An arginine on a target helix, its long side chain able both to pack against nonpolar groups and to pair with acidic ones, stands out at this site on Kordiimonas TsaB, the dimerization subunit of the tRNA threonylcarbamoyltransferase complex.

Target sequence: MLVLSIDTCEGFCSAAVVDVCDETGIRALASKSENLGRGHAERLLPMIEELLQAADKKYENLDRIAVVAGPGTFTGLRIGLSVARGLALALSVPAVGVSSLQALAASAKMSGTVHAILKGRGGQVFAQSFTCAEKDAFGTACTVPLSLGKPVNEDLSRVIDDTVPQGGHWIGSGLVGAGDLGAGINPEQISDVKAVCPIALACVGASLNPGENPAEPSYLREADAVRGKAVFEIAESR

Starting minibinder, 77 residues: MSKKERLEQLKKFQKDILQPLDDRFLDSEDEFSEESIRAYRKFDELFFEGDGFEDNFERHANGDKGLYDELVDRMEQ

Predicted complex (target, then binder):
Amino acid sequence: MLVLSIDTCEGFCSAAVVDVCDETGIRALASKSENLGRGHAERLLPMIEELLQAADKKYENLDRIAVVAGPGTFTGLRIGLSVARGLALALSVPAVGVSSLQALAASAKMSGTVHAILKGRGGQVFAQSFTCAEKDAFGTACTVPLSLGKPVNEDLSRVIDDTVPQGGHWIGSGLVGAGDLGAGINPEQISDVKAVCPIALACVGASLNPGENPAEPSYLREADAVRGKAVFEIAESR
Amino acid sequence: MSKKERLEQLKKFQKDILQPLDDRFLDSEDEFSEESIRAYRKFDELFFEGDGFEDNFERHANGDKGLYDELVDRMEQ
């Protein structure tokens, strides 16, 4: 299965072309990650064309588009989702939406408990904990991180207090600048990876059912968990 | 329409529809203002709910010259 992965949920514009096979494992053919600040919309399609050329592949060779569906910035998610849905439509292939938290957990490339923590609004973070299986880089099947609980939008201090007793590893942008609050965490347990790896994203996207995981924005708020995604702005404005 | 032709139509759709709407309604440094949240909600409703993206893409590809103005009116509601 040849997968194009797309992540624009935060400041990075990232994509990869990955050959994913259940029996032979993963082969990353090309990948890029660029911290653009702005200009994601103008950069993303040219980046994909560069990656396909570097991989010696054509658009017609793609079997699936995997895209981060959230949580993330409104602008970033819109850009990635628009390109993913447009390509899926043009190529007549599935688009699969991947949780940014699950993709981030996969990006740790660690076994055991992984706590994915993304920067949120107003000093809060989006967080979710997973159990991950360690895989050999060669001949290893893709593994989807398994959720240990529902995602939350909480104060970083509460997320740290809840996760420290569980042990494991911490990953994500929500830990940046958390020096004092992170004092209960051994620095060796904090991953240096700050953003979704587009190769890991492709692996997760290859394993998910596109019908159950549409390429639609997922906004993780308490109001969304009760009322669905349409109540996001009510929770934000209160 | 061939896949190559659909890919060219995607580039036109971005240029003629998505980019201008983004520039007009969604080019905000404050994502969390009431105005920005309303605009993002409308955009999601038009393009990401159900078959909205696909329907608007096909209308544009078929030469519907009134599409952009209709979408602007919907964004302003």

All structures here are modelled, so every effect on binding is a prediction rather than a measurement. Each round mutates the reference, meaning the best binder so far.

Problem: Binder R6 in helix 1 rests on target A90, and F53 in helix 3 covers target S82, R85 and G86. What does R6→Q + F53→K do?

Solution: It is expected to reduce affinity greatly. Q6 still touches A90, but K53 finds no steady partner, and the binder shifts, losing polar bonds to target R85 and L91. Removing the ring is the likelier cause, though it is not isolated.

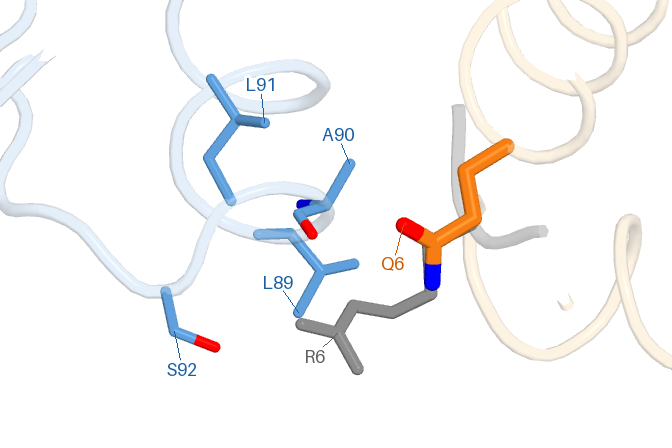
R6→Q near target L89, A90 and L91, with the old side chain gray, the new one orange and target residues blue. Only one of the repeated predictions is pictured each time, with dashes for its possible hydrogen bonds; the text follows the consensus of the predictions, so the two can differ.

Problem: The binder's loop residue E49 has no lasting target contact. What follows from E49→S?

Solution: Predicted affinity is about the same. S49 is equally unengaged. The pose shifts and target R78 trades binder D22 for D44 as its salt-bridge partner, perhaps an even exchange.

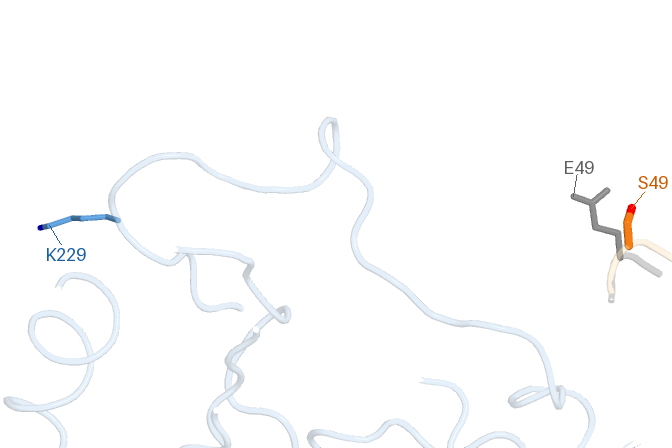
Binder E49→S beside target K229.

Problem: F47 in binder helix 2 only grazes target R85. How does F47→S fare?

Solution: Little change in affinity is expected. The binder repositions, and serine also grazes R85, suggesting that this ring contributes little to the interface.

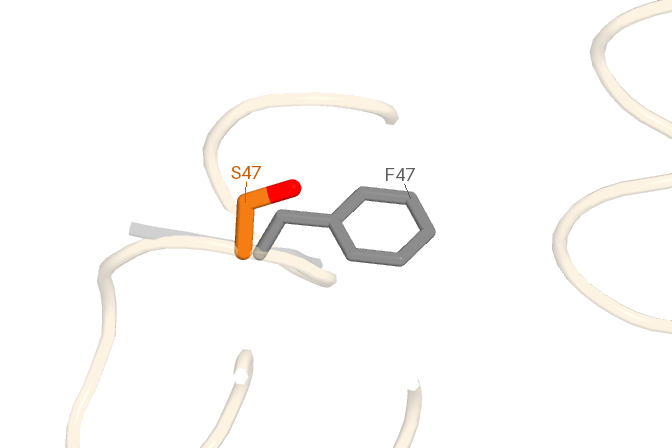
F47→S, with no target residue near enough to draw.

Problem: Binder Y40 touches target F74 and hydrogen-bonds to T75, binder R41 has no steady contact, and binder E54 pairs with target R85 and touches L89. What about Y40→F + R41→E + E54→Q?

Solution: Affinity is expected to hold level. F40 lies against target F74 and R78, E41 stays free, and Q54 keeps only L89. New bonds from the binder's loop to target T75 and R38 may offset the lost polar contacts.

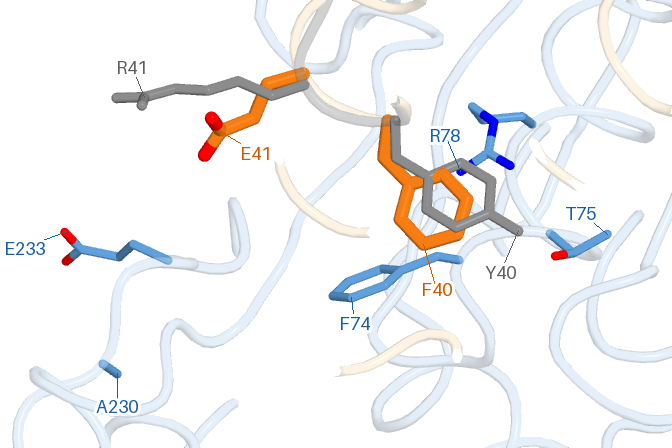
Y40→F + R41→E with target F74, T75 and R78.

Problem: Binder loop residue L26 leans on target R78, while F53 covers target S82, R85 and G86. What comes of L26→V + F53→Q?

Solution: The pair is expected to reduce affinity. Neither new side chain holds a target contact, and the pose moves. Lost nonpolar packing at either position could be responsible.

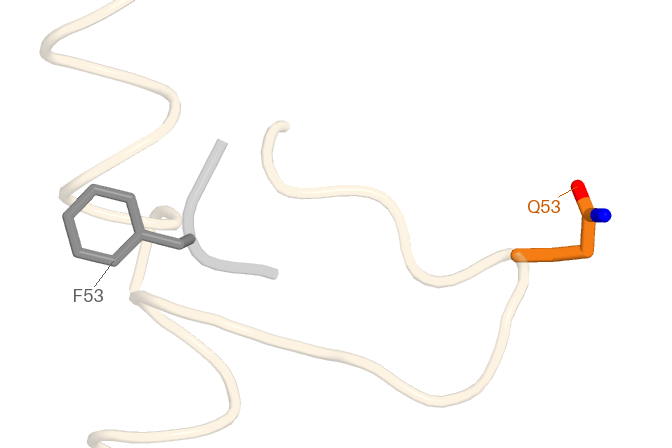
F53→Q, with the old binder overlaid on the new pose and no target residue within drawing range.

Problem: Binder F48 in helix 2 nestles among target R78, L81, S82, R85 and P217, adjoining the patch under binder F53. What does F48→R + F53→T bring?

Solution: This is expected to reduce affinity sharply. R48 makes no stable contact and T53 merely brushes R85. The patch probably needs broad nonpolar faces, and arginine seems ill suited to a place between two target arginines.

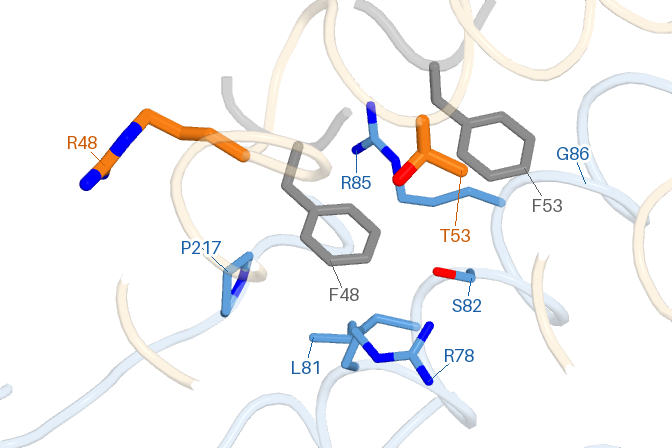
F48→R + F53→T among target R78, L81, S82, R85, G86 and P217.

Problem: Binder L10 touches target G86 and L87, binder G50 bonds through its backbone to target R85, and binder F53 covers target S82, R85 and G86. How does L10→H + G50→W + F53→L compare?

Solution: A large reduction in affinity is expected. H10 retains only G86, W50 and L53 touch only R85, and binder E54 loses its salt bridge. Poorer coverage of the target helix is a plausible shared cause.

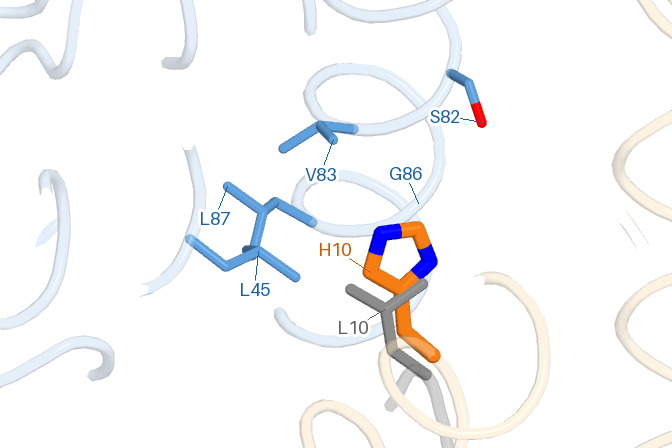
L10→H facing target L45, V83, G86 and L87.

Problem: L10, in binder helix 1, sits against target G86 and L87. What happens with L10→F alone?

Solution: It is expected to enhance affinity, and this variant becomes the reference. F10 keeps both contacts and reaches target L45 and V83, apparently filling a nonpolar hollow more completely. Polar contacts also rearrange: binder D27 pairs with target R38, and binder D44 replaces D22 at target R78.

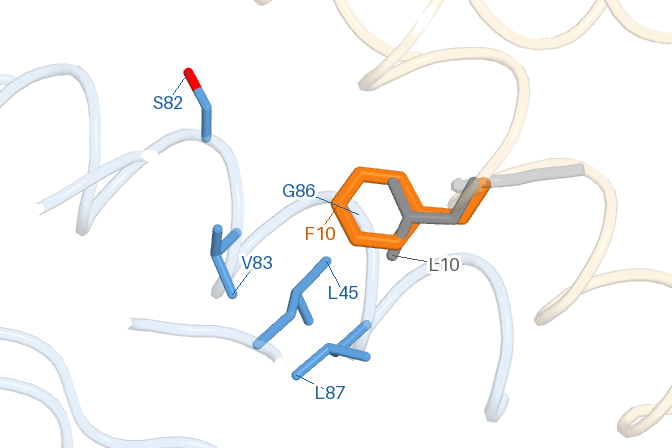
L10→F facing target L45, V83, G86 and L87.

Problem: Binder E29 skims target R38, while D44 pairs with target R78 and hydrogen-bonds to Y219. What results from E29→Q + D44→W?

Solution: Predicted affinity hardly moves. Q29 still skims R38, and W44 settles against target P217. Binder D22 resumes the salt bridge to R78, which may compensate.

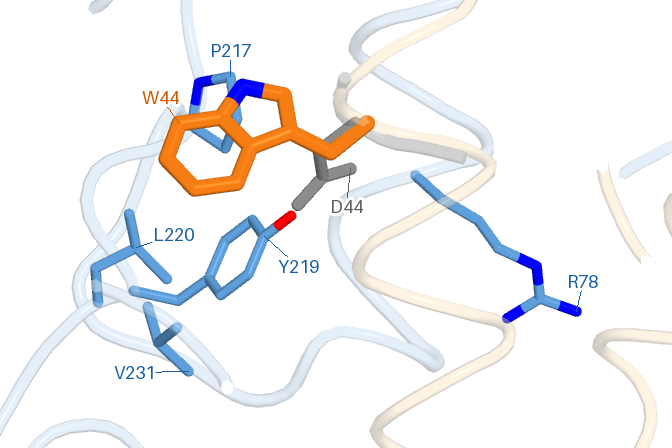
D44→W near target R78, P217 and Y219.

Problem: Binder D27 pairs with target R38, E31 bonds to the backbone of target F74, and F43 rests on target R78. What is the effect of D27→W + E31→L + F43→D?

Solution: Together they are expected to reduce affinity greatly. In a shifted pose, W27 meets target R38, T73, T75 and G76, but L31 disengages and D43 scarcely reaches R78. The lost backbone bond and ring packing probably outweigh the added contacts.

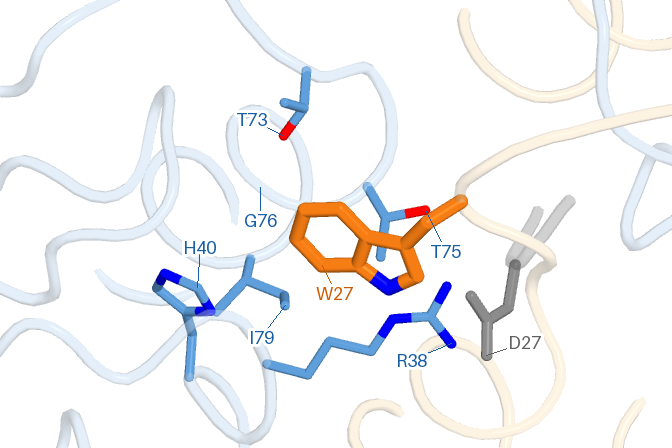
D27→W near target R38, T73, T75 and G76, with the old binder overlaid on the new pose.

Problem: Binder D44 engages target R78 and Y219. What if D44→N removes its charge?

Solution: Affinity is expected to stay similar. N44 touches target P217 while binder D22 again takes over R78, so the charge at position 44 appears dispensable.

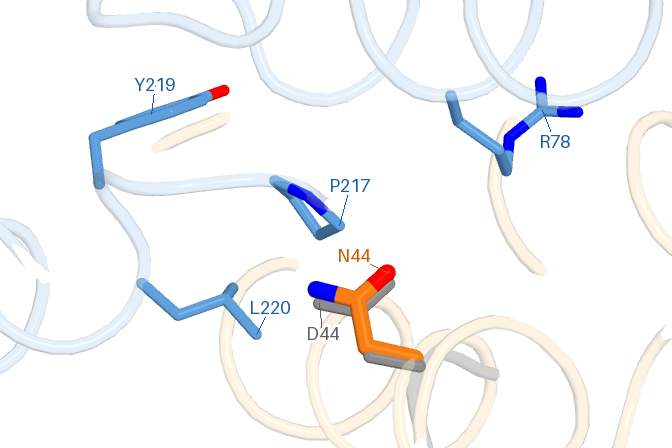
D44→N near target R78, P217 and Y219.

Problem: Binder L7 contacts target Y59, A90 and L91, and E54 engages target R85 and L89. Where does L7→V + E54→Q lead?

Solution: The pair is expected to enhance affinity, and both mutations enter the reference. V7 keeps Y59 and L91, and Q54 keeps L89 without the R85 salt bridge. Binder F53 now reaches L89 too, and binder D22 replaces D44 at target R78. These contacts do not clearly explain the gain.

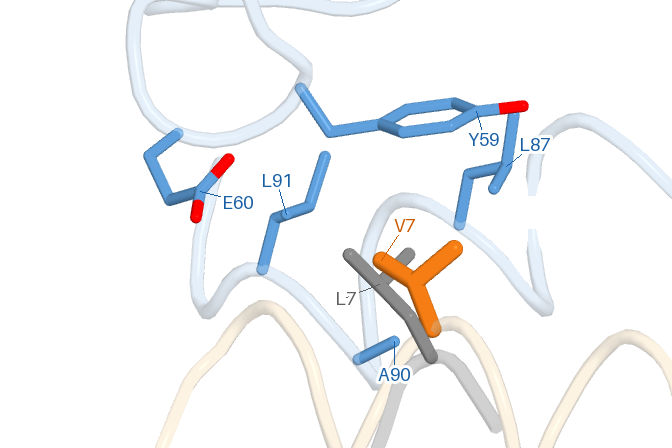
L7→V beside target Y59, A90 and L91.

Problem: Binder loop residue D27 forms a salt bridge with target R38. What does D27→G do?

Solution: No real change in affinity is predicted. The bridge disappears, while binder E31 and F32 gain contact with target F74. Either that packing compensates or the bridge is worth little.

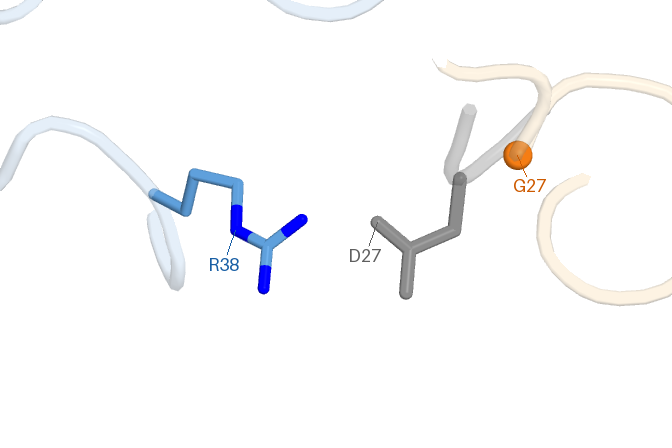
D27→G beside target R38.

Problem: Binder D27 pairs with target R38, and D44 hydrogen-bonds to target Y219. How does D27→N + D44→E fare?

Solution: Expected affinity remains much the same. N27 hydrogen-bonds to R38 and E44 holds Y219. Keeping both partners may suffice, although binder Y40 and F43 lose contacts.

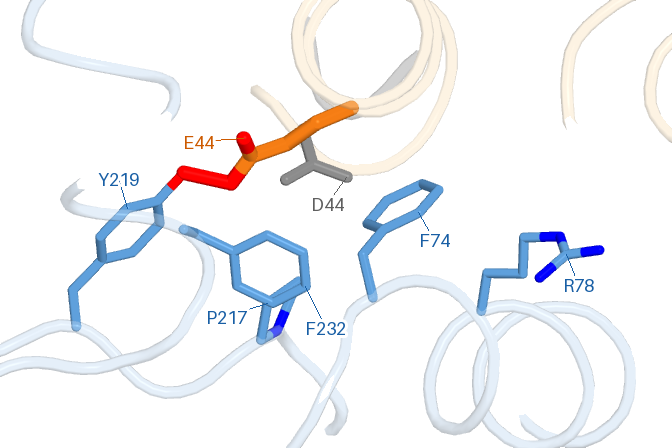
D44→E with target R78, P217 and Y219.

Problem: Binder F10 spans target L45, V83, G86 and L87, E29 grazes target R38, and F48 sits among target R78, L81, S82, R85 and P217. What about F10→V + E29→R + F48→Y?

Solution: This set is expected to reduce affinity. V10 loses L45 and V83, R29 stays peripheral, and Y48 gives up R78 while hydrogen-bonding to S82. An underfilled hollow at position 10 fits the earlier rounds, though the other mutations may contribute.

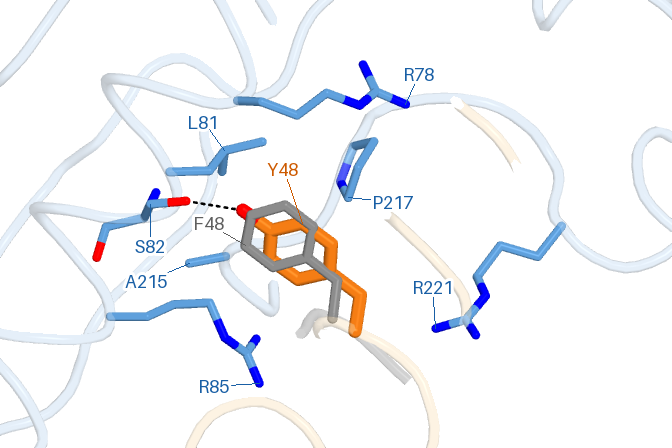
F48→Y among target R78, L81, S82, R85 and P217.

Problem: Binder Q14 touches target L45, D22 pairs with target R78, and Y40 contacts target F74, T75 and R78. What follows from Q14→Y + D22→F + Y40→L?

Solution: The combination is expected to enhance affinity and becomes the reference. Y14 lies against target A41, L45 and V83 and hydrogen-bonds to the A41 backbone. F22 covers target R78 and I79, while L40 keeps F74 and R78. Broader nonpolar contact along helix 1 probably helps, but no mutation is isolated.

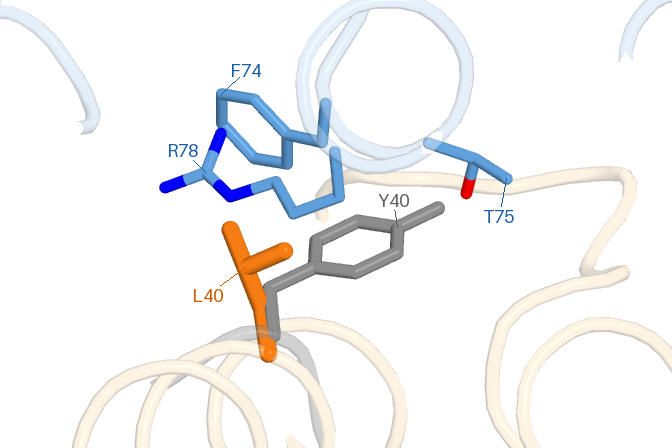
Y40→L beside target F74, T75 and R78.

Problem: Binder F10 fills the hollow by target L45 and V83, Q19 brushes target A41 and E42, and F43 rests on target R78. What does F10→P + Q19→H + F43→Y bring?

Solution: It is expected to reduce affinity. H19 settles against A41 and E42, and Y43 adds a hydrogen bond to target S82, but P10 loses L45 and V83, and binder K3 releases target L91. Proline probably underfills the hollow and may disturb helix 1.

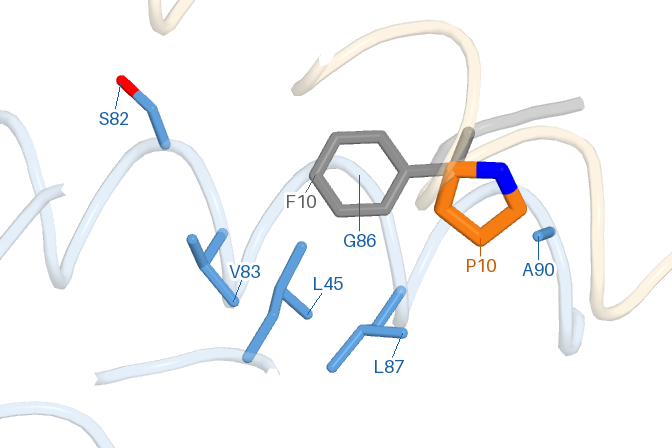
F10→P facing target L45, V83, G86, L87 and A90.

Problem: Q19 in binder helix 1 lightly contacts target A41 and E42. What happens with Q19→K?

Solution: Predicted affinity is essentially unchanged, so the reference stands. K19 lies more firmly against both residues but forms no salt bridge with E42, which may explain the lack of benefit.

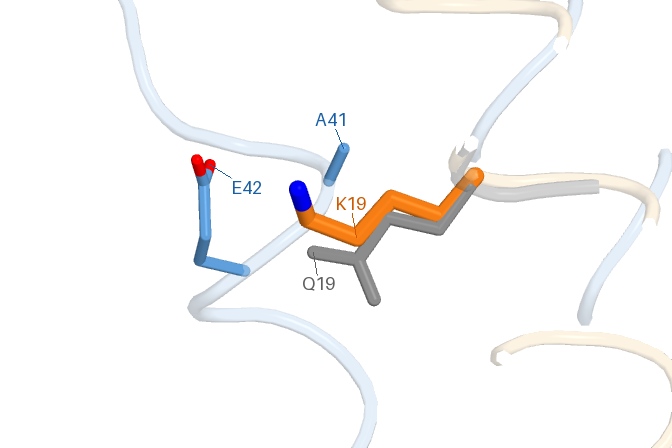
Q19→K beside target A41 and E42.

The best design carries L7→V + L10→F + Q14→Y + D22→F + Y40→L + E54→Q, which together are expected to enhance affinity greatly over the start.

Final sequence: MSKKERVEQFKKFYKDILQPLFDRFLDSEDEFSEESIRALRKFDELFFEGDGFQDNFERHANGDKGLYDELVDRMEQ

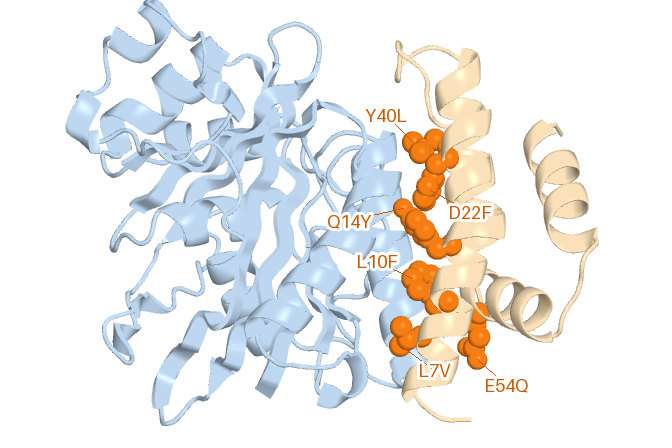
The final complex, with the target pale blue, the binder pale orange and side chains that differ from the start as orange spheres.

The predictions favor aromatic coverage of the target helix running from F74 to L91. The clearest case is phenylalanine at binder position 10, reaching target L45 and V83. They also favor keeping binder F48 and F53 around target R85, although both are only ever changed alongside other positions. Binder Y14, F22 and L40 are favored as a group, covering target A41, F74, R78 and I79, and binder V7 and Q54 as a pair, against target L91 and L89.

Binder positions 19, 27, 44, 47 and 49 each tolerate a single mutation, and individual salt bridges appear replaceable. The predictions argue against small, polar or helix-breaking residues at binder position 10, against giving up the rings at 48 and 53, and against disrupting binder D27, E31 and F43 together.